# Fitting an antibody to nucleoside 2-deoxyribosyltransferase

The surface this antibody Fv covers is a patch of helices and loops on nucleoside 2-deoxyribosyltransferase from leotiomyceta, where acidic side chains mix with arginines, prolines and aromatic rings.

Target sequence: MAQTKSQVIYAPSEDAPRGVKSVFLAGTTNKVDPSDWRETLSTSLSGLPVTIYNPYRPDWDSSWREDIDFPPYREQVEWELDKQDKADIVVIYFHPATQAPVSLLELGICARVPGKVIVVCPEGYWKRGNVQIVCKKYEVEMVDNVDALRDAIMKRLPVRS

Starting antibody: VH: QVKLVQSGAEVKKPGASVKVSCKASGYTFTEYIIAWVRQAPGQGLEWIGEIKPSTGKTNYAQKFQGRATMTADTSTSTVYMELSSLRSEDTAVYYCARRDSKTYAFDVWGQGTTVTVSS VL: DIQMTQSPSSLSASVGDRVTITCQASQDIRDYLNWYQQKPGKAPKLLIYYAKNLQSGVPSRFSGSGSGTDYTFTISSLQPEDIATYYCQQFYSLPMTFGGGTKVEIK

Backbone model:
Amino acid sequence: MAQTKSQVIYAPSEDAPRGVKSVFLAGTTNKVDPSDWRETLSTSLSGLPVTIYNPYRPDWDSSWREDIDFPPYREQVEWELDKQDKADIVVIYFHPATQAPVSLLELGICARVPGKVIVVCPEGYWKRGNVQIVCKKYEVEMVDNVDALRDAIMKRLPVRS
Amino acid sequence: QVKLVQSGAEVKKPGASVKVSCKASGYTFTEYIIAWVRQAPGQGLEWIGEIKPSTGKTNYAQKFQGRATMTADTSTSTVYMELSSLRSEDTAVYYCARRDSKTYAFDVWGQGTTVTVSS
Amino acid sequence: DIQMTQSPSSLSASVGDRVTITCQASQDIRDYLNWYQQKPGKAPKLLIYYAKNLQSGVPSRFSGSGSGTDYTFTISSLQPEDIATYYCQQFYSLPMTFGGGTKVEIK
Repeated sequence: MAQTKSQVIYAPSEDAPRGVKSVFLAGTTNKVDPSDWRETLSTSLSGLPVTIYNPYRPDWDSSWREDIDFPPYREQVEWELDKQDKADIVVIYFHPATQAPVSLLELGICARVPGKVIVVCPEGYWKRGNVQIVCKKYEVEMVDNVDALRDAIMKRLPVRS
Repeated sequence: QVKLVQSGAEVKKPGASVKVSCKASGYTFTEYIIAWVRQAPGQGLEWIGEIKPSTGKTNYAQKFQGRATMTADTSTSTVYMELSSLRSEDTAVYYCARRDSKTYAFDVWGQGTTVTVSS
Repeated sequence: DIQMTQSPSSLSASVGDRVTITCQASQDIRDYLNWYQQKPGKAPKLLIYYAKNLQSGVPSRFSGSGSGTDYTFTISSLQPEDIATYYCQQFYSLPMTFGGGTKVEIK
């Protein structure tokens, strides 16, 4: 029986998902913003029976090597790939102040799976046109903001009884 | 009580394979990486590789790539390490060890399994 | 691979002595280093993680220090139960590698 409250699983946790559907929060943030879109979305989903995979780590060290032979970095990337594979829905938010090269890679990996990806790509993102064309070709749902993300996720949940 | 319990001693001929088991108890098996470390008689410690039980993902030291195979069985909370094409220099005590996810240190060790390779 | 050079290879000291063991990495490992104790016939036991942090349940006479390529393990007052071989281990770069060990004996 699924929970009526959301579950948030932060990297690198291997907790089992309990929700009726799972959502991975890919994409980018800008540290100067007053709020994090992942936290905003997670709060708005709190009353729903979903599992949320959040790649945020409070112990992330900005001086870490980004190399395959560096265990903290490798394990974070492997966790993200594993949870994106397992999640029912992958959300990709392209923050317009970022180049987001990893988010572009993730779009390419995930967009080939029908119904899996929801994209937010606000005006000002430097490759917005390319993202829009990819999403159109592979029938990836694009929405304008975090409120619309919540609505799109809700539409993919089973009907309540 | 967190424990790692390994299978018993093995005697093998050169060219054979050996498969050592490591059964975990007292913690959530899928939350921790298990590494294998060996110690030849009178020698120091040598890292062979590791496995993440939740995914089966492995990493091997280059020296063991192609000869070592690690697997995990989540239903029995057991990790296996198989070493093929054995040679006399593979004679060692083989340890499994749990790696802490925050410190990256081996905080719990199995009792060791002696593997002897002799003609 | 990162080479870990540990010295001395062995030492003999009296109960109550201060014991110092050093470990030198072939490159900067940024404190990504652990220390283990191995008593004869037993598996290794974690004592110190991240160069300086004492593992839970480990006596306070054990400590770690250093940075960069040079790390030091200290027993402030050697006890009879400290007879063991001590190993450093880096986790900055795979493969994880250990020092050659330091055997500590009592005179």

All structures and binding outcomes here come from computation, not experiment. Numbering is sequential along each chain. Antibody residues carry a VH or VL label, and unlabelled residues belong to the target.

## Round 1

What happens with lysine in place of VH Ile33, methionine in place of VH Tyr104 and arginine in place of VL Tyr92?

Result: The variant is predicted to bind far worse than the starting design, which remains the running best. Originally, VH Ile33 grazes Glu75, VH Tyr104 rests on Pro71 and Pro72, and VL Tyr92 lies against Arg65 and Phe70. The variant cannot be placed reliably, perhaps because flexible chains replace broad rings.

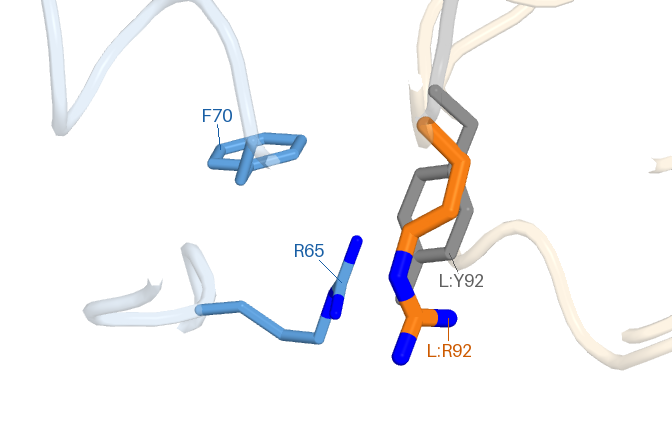
Arginine (orange) in place of VL Tyr92 (gray), with target Arg65 and Phe70 (blue). Only one of the repeated predictions is pictured each time, with dashes for its possible hydrogen bonds; the text goes by what most predictions agree on, which may be fewer bonds.

## Round 2

What about glutamine in place of VH Glu31 and methionine in place of VH Thr55?

Result: This pair outperforms the start in silico and becomes the running best. In CDR-H1, VH Glu31 sits near the similarly negative Asp15. Neutral glutamine hydrogen-bonds to Asp15 and the Glu14 backbone, plausibly relieving repulsion. In CDR-H2, the longer methionine keeps threonine's Asp82 contact and also reaches Glu78. Either mutation could supply the gain.

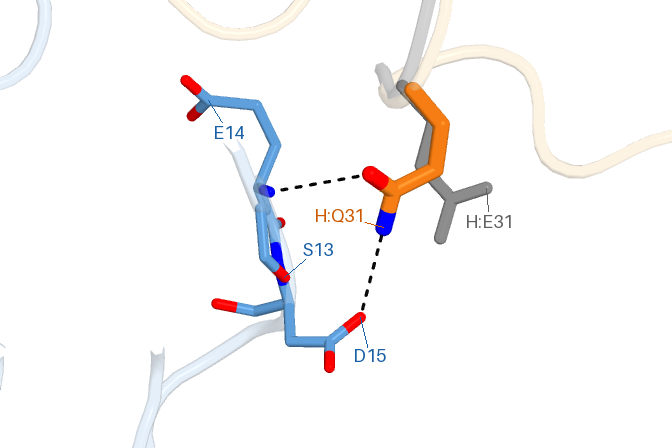
Glutamine in place of VH Glu31, with target Ser13, Glu14 and Asp15.

## Round 3

How do glycine in place of VL Phe91 and isoleucine in place of VL Leu94 fare?

Result: They underperform heavily in silico. Both original CDR-L3 residues meet Pro71, VL Phe91 only lightly, and VL Leu94 hydrogen-bonds to Asp69, backbone to backbone. No dependable pose emerges, so glycine's flexibility or isoleucine's branching may disturb the loop.

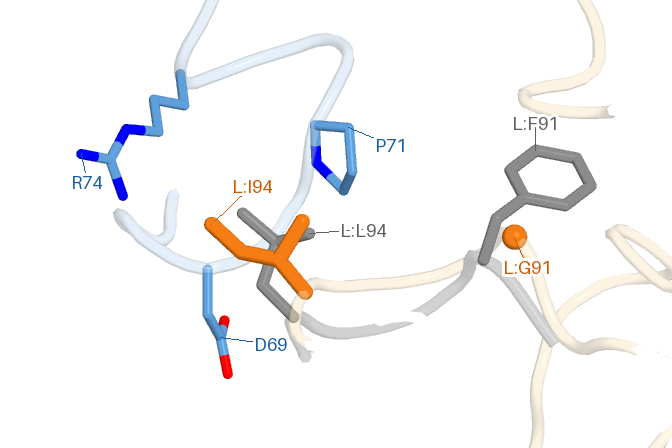
VL Gly91 and VL Ile94 overlaid on the earlier pose, with target Asp69, Pro71 and Arg74.

## Round 4

What does threonine in place of VH Lys57 do?

Result: Predicted binding is essentially unchanged, so lysine stays. Although it forms a salt bridge with Glu78 in the starting design, it has no stable partner in the running best. Threonine merely brushes Glu78.

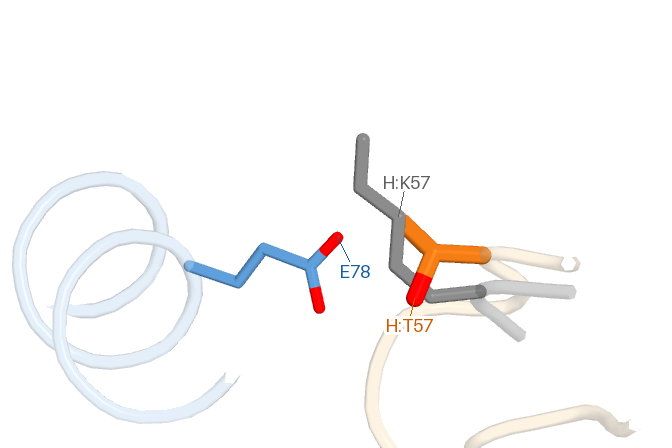
Threonine in place of VH Lys57, with target Glu78.

## Round 5

How about glutamine in place of VL Arg30?

Result: The design is predicted to bind far worse. This CDR-L1 arginine hydrogen-bonds to the side chain and backbone of Ser63, and without it the antibody's placement is uncertain. Glutamine may lack the necessary reach or charge.

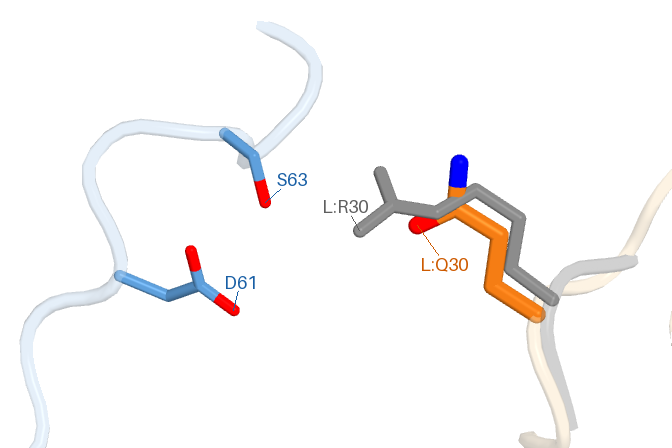
VL Gln30 overlaid on the earlier pose, with target Asp61 and Ser63.

## Round 6

What follows from leucine in place of VH Lys52?

Result: This mutation sharply underperforms in silico. The CDR-H2 lysine lies against Glu14 and forms a salt bridge with it. Leucine offers only hydrocarbon and yields no reliable pose, suggesting that the charge pairing matters.

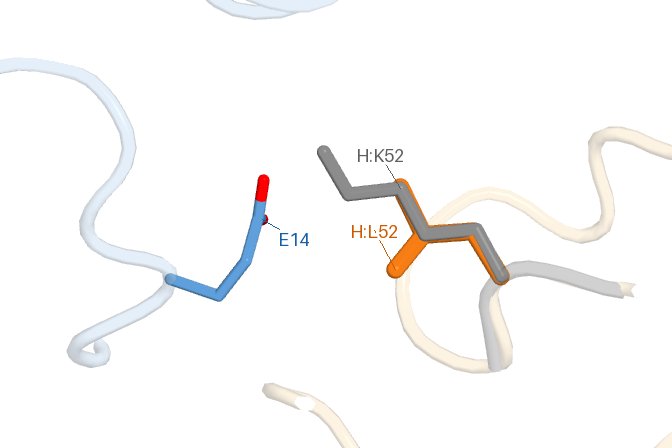
VH Leu52 overlaid on the earlier pose, with target Glu14.

## Round 7

What about tyrosine in place of VH Ile33, alanine in place of VH Ser54 and phenylalanine in place of VL Ser93?

Result: The trio is predicted to bind better and becomes the running best. Tyrosine presses against Glu75, which isoleucine hardly reaches. Alanine keeps serine's contact with Glu14 without its hydrogen bond, while phenylalanine trades a hydrogen bond to Asp69 for packing against Arg65.

Nearby, VH Lys52 gains a salt bridge to Glu75 and a hydrogen bond to the Pro12 backbone. VH Asn59 meets Arg74, and negative VH Glu50 no longer sits close to Glu75. Fuller packing and better charge pairing may both contribute, but no single mutation can be credited.

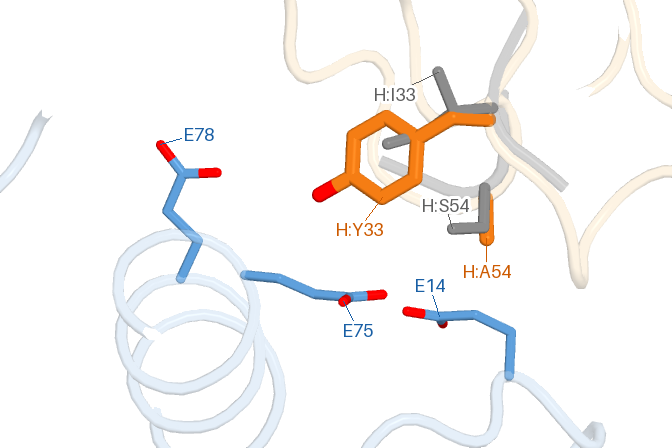
The new VH Ala54 and VH Tyr33, with target Glu14, Glu75 and Glu78.

## Round 8

How do serine in place of VH Thr30, arginine in place of VL Tyr32 and histidine in place of VL Tyr92 fare?

Result: Together they underperform in silico. Serine still skims Glu14, and histidine preserves tyrosine's contacts. Arginine stays against Phe70 but loses the hydrogen bond to Trp64, while VH Met55 leaves Glu78. Those losses may explain the decline.

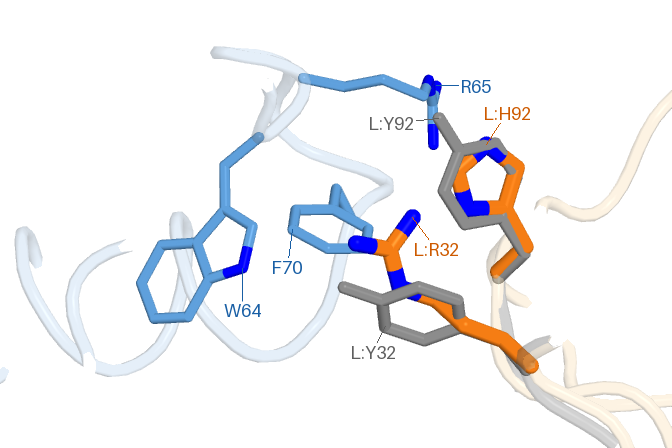
The new VL His92 and VL Arg32, with target Trp64, Arg65 and Phe70.

## Round 9

What happens with arginine in place of VH Ser101, glutamate in place of VH Tyr104 and arginine in place of VL Met96?

Result: Predicted binding is far worse, with no trustworthy pose. In the running best, VH Tyr104 in CDR-H3 hydrogen-bonds to Arg57 and Glu75 while covering the prolines. VH Ser101 grazes Arg57, and VL Met96 grazes Pro71. The mutations could bring like charges together, with glutamate near Glu75 and arginine near Arg57.

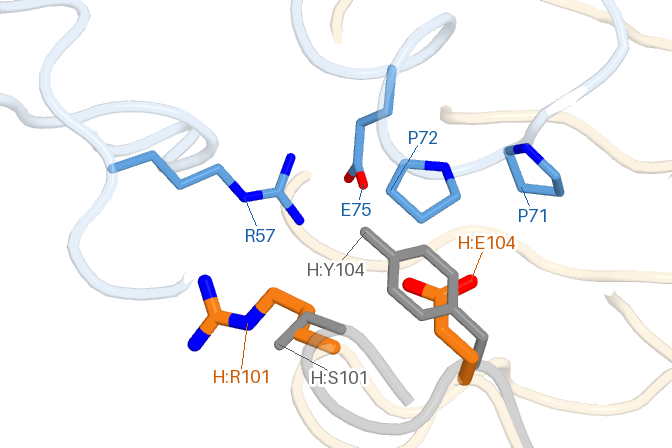
VH Glu104 and VH Arg101 overlaid on the earlier pose, with target Arg57, Pro71, Pro72 and Glu75.

## Round 10

What about methionine in place of VH Tyr33, glycine in place of VH Arg99 and tryptophan in place of VH Tyr104?

Result: The variant greatly underperforms in silico. Methionine gives up the packing against Glu75, and glycine removes a salt bridge to it. Tryptophan covers the prolines and Glu75 but lacks tyrosine's hydrogen bonds. VH Lys52 also releases Pro12 and Glu14, suggesting wider disruption of the polar network.

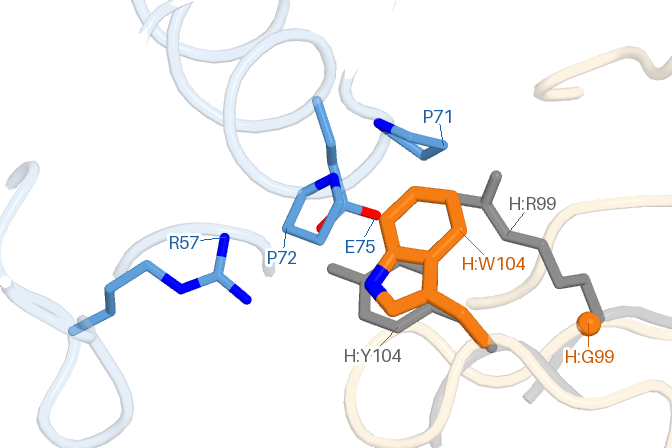
The new VH Trp104 and VH Gly99, with target Arg57, Pro71, Pro72 and Glu75.

## Round 11

What do phenylalanine in place of VH Tyr104 and lysine in place of VL Tyr32 do?

Result: The design is predicted to bind worse. Packing survives at both positions, but phenylalanine loses the hydrogen bonds to Arg57 and Glu75, and lysine the bond to Trp64. VH Lys52 also parts from Pro12 and Glu75. Either tyrosine's hydroxyl may therefore matter.

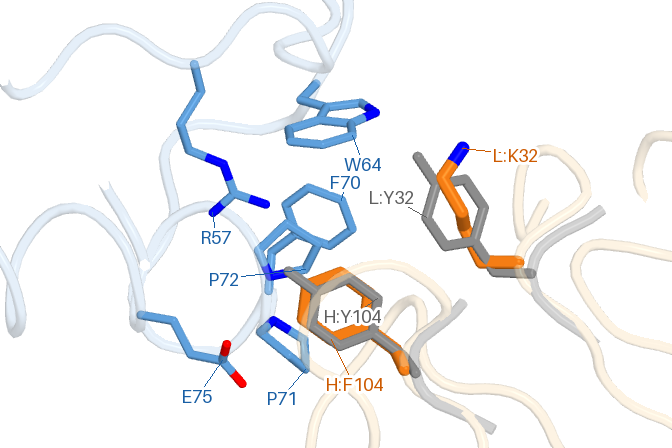
The new VH Phe104 and VL Lys32, with target Arg57, Trp64, Phe70 and Glu75.

## Round 12

How about phenylalanine in place of VH Tyr33, arginine in place of VH Asn59 and methionine in place of VH Tyr104?

Result: In silico, this set underperforms by a wide margin. Phenylalanine still meets Glu75. Arginine gains a salt bridge to Glu78 but puts positive charge against Arg74, where asparagine is neutral. Methionine covers the prolines without tyrosine's hydrogen bonds, and VH Lys52 loses its Glu75 bridge. These costs apparently outweigh the gains, which include a hydrogen bond from VH Ser101 to Glu75.

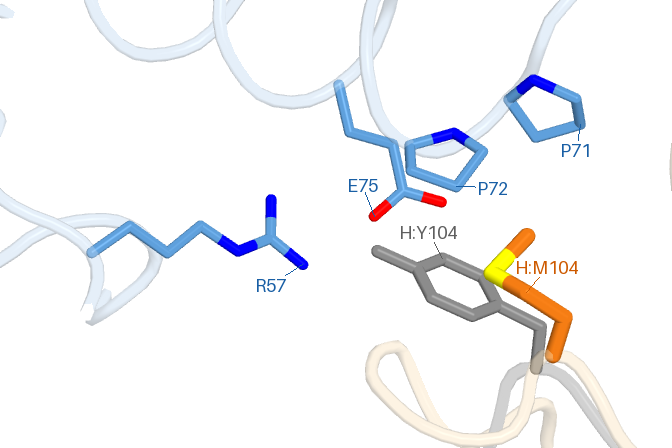
Methionine in place of VH Tyr104, with target Arg57, Pro71, Pro72 and Glu75.

## Round 13

What follows from threonine in place of VH Met55, methionine in place of VL Tyr32 and serine in place of VL Phe93?

Result: Predicted binding is about level, and the running best stands. Threonine scarcely reaches Asp82, and methionine lies against Trp64 and Phe70 without a hydrogen bond. VH Lys52 and VH Tyr104 lose their polar links to Glu75. New hydrogen bonds, from serine to Asp69 and from VL Tyr92 to Arg65, may compensate.

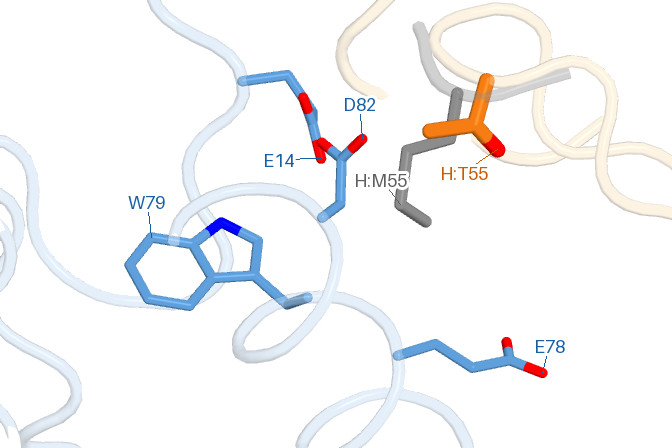
Threonine in place of VH Met55, with target Glu14, Glu78, Trp79 and Asp82.

## Round 14

What does threonine in place of VH Lys57 do in the current design?

Result: It outperforms the running best in silico and is carried forward. Lysine here rests against Glu78, whereas threonine only brushes it, so the contacts do not explain the gain. The same mutation is neutral in round 4, suggesting that its value depends on the round 7 mutations.

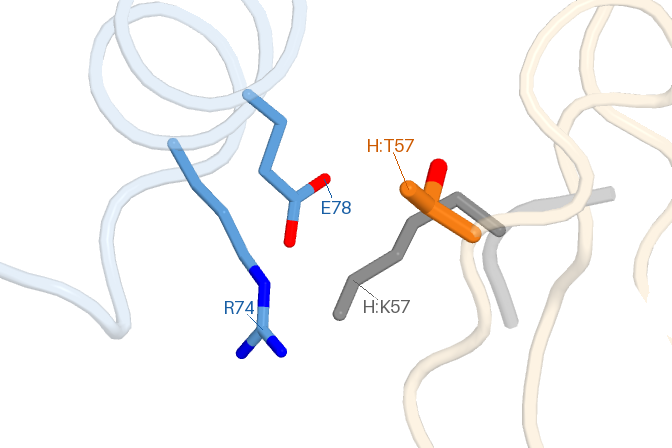
Threonine in place of VH Lys57, with target Arg74 and Glu78.

## Round 15

How do glutamine in place of VL Tyr92 and arginine in place of VL Leu94 fare?

Result: The variant is predicted to bind far worse and cannot be positioned reliably. The original residues make backbone hydrogen bonds to Arg65 and Asp69 while covering Phe70 and Pro71. Flexible polar replacements probably suit that nonpolar patch poorly.

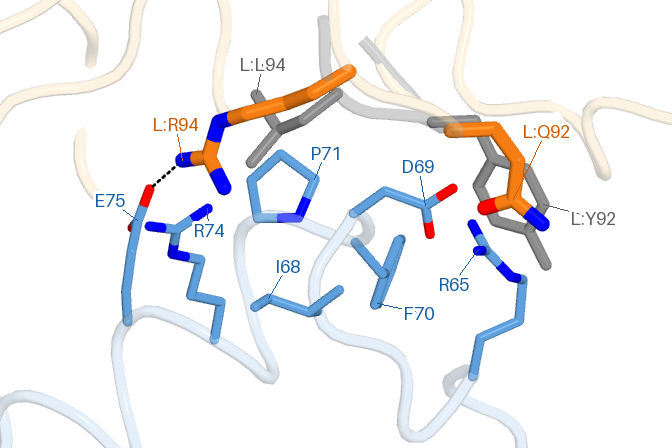
The new VL Arg94 and VL Gln92, with target Arg65, Asp69, Phe70 and Pro71.

## Round 16

What happens with arginine in place of VH Lys52, valine in place of VL Arg30 and proline in place of VL Tyr92?

Result: The combination underperforms severely in silico, with no convincing pose. Bulkier arginine may not fit lysine's niche among Pro12, Glu14 and Glu75. Proline removes the aromatic ring and could distort the backbone that bonds to Arg65. VL Arg30 only skims Ser63 by now, leaving valine's role unclear.

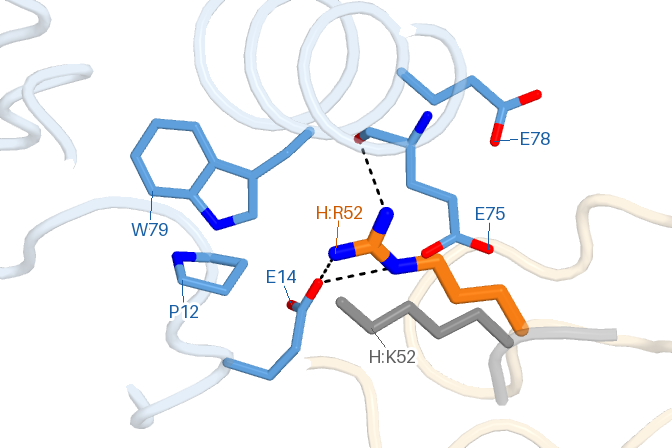
Arginine in place of VH Lys52, with target Pro12, Glu14 and Glu75.

## What this target wants

The overall best is the round 14 design, predicted to bind far better than the start, with a confidently modelled interface. It carries VH Gln31, VH Tyr33, VH Ala54, VH Met55, VH Thr57 and VL Phe93.

Final antibody: VH: QVKLVQSGAEVKKPGASVKVSCKASGYTFTQYYIAWVRQAPGQGLEWIGEIKPAMGTTNYAQKFQGRATMTADTSTSTVYMELSSLRSEDTAVYYCARRDSKTYAFDVWGQGTTVTVSS VL: DIQMTQSPSSLSASVGDRVTITCQASQDIRDYLNWYQQKPGKAPKLLIYYAKNLQSGVPSRFSGSGSGTDYTFTISSLQPEDIATYYCQQFYFLPMTFGGGTKVEIK

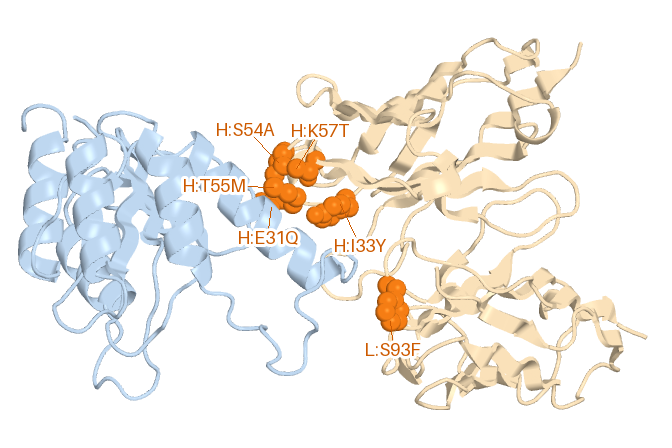
The final complex, with the target pale blue, the antibody pale orange and mutated side chains as orange spheres.

Along the acidic surface, the predictions favor lysine at VH 52 to bridge Glu14 and Glu75, and tyrosine at VH 104 to cover Pro71 and Pro72 while bonding to Arg57 and Glu75. In combination, they also favor a neutral amide at VH 31, tyrosine at VH 33, a small residue at VH 54 and methionine at VH 55. In that setting, threonine suits VH 57.

Around Trp64 through Pro71, the favored design offers aromatic rings at VL 32, 92 and 93 and leucine at VL 94, although VL 32 and 93 show some latitude. Arginine is preferred over glutamine at VL 30.

The predictions argue against removing the charge at VH 52, placing like charges together, or trading the interface tyrosines for charged side chains. Those tyrosines change only alongside other residues, so their individual contributions remain inferred.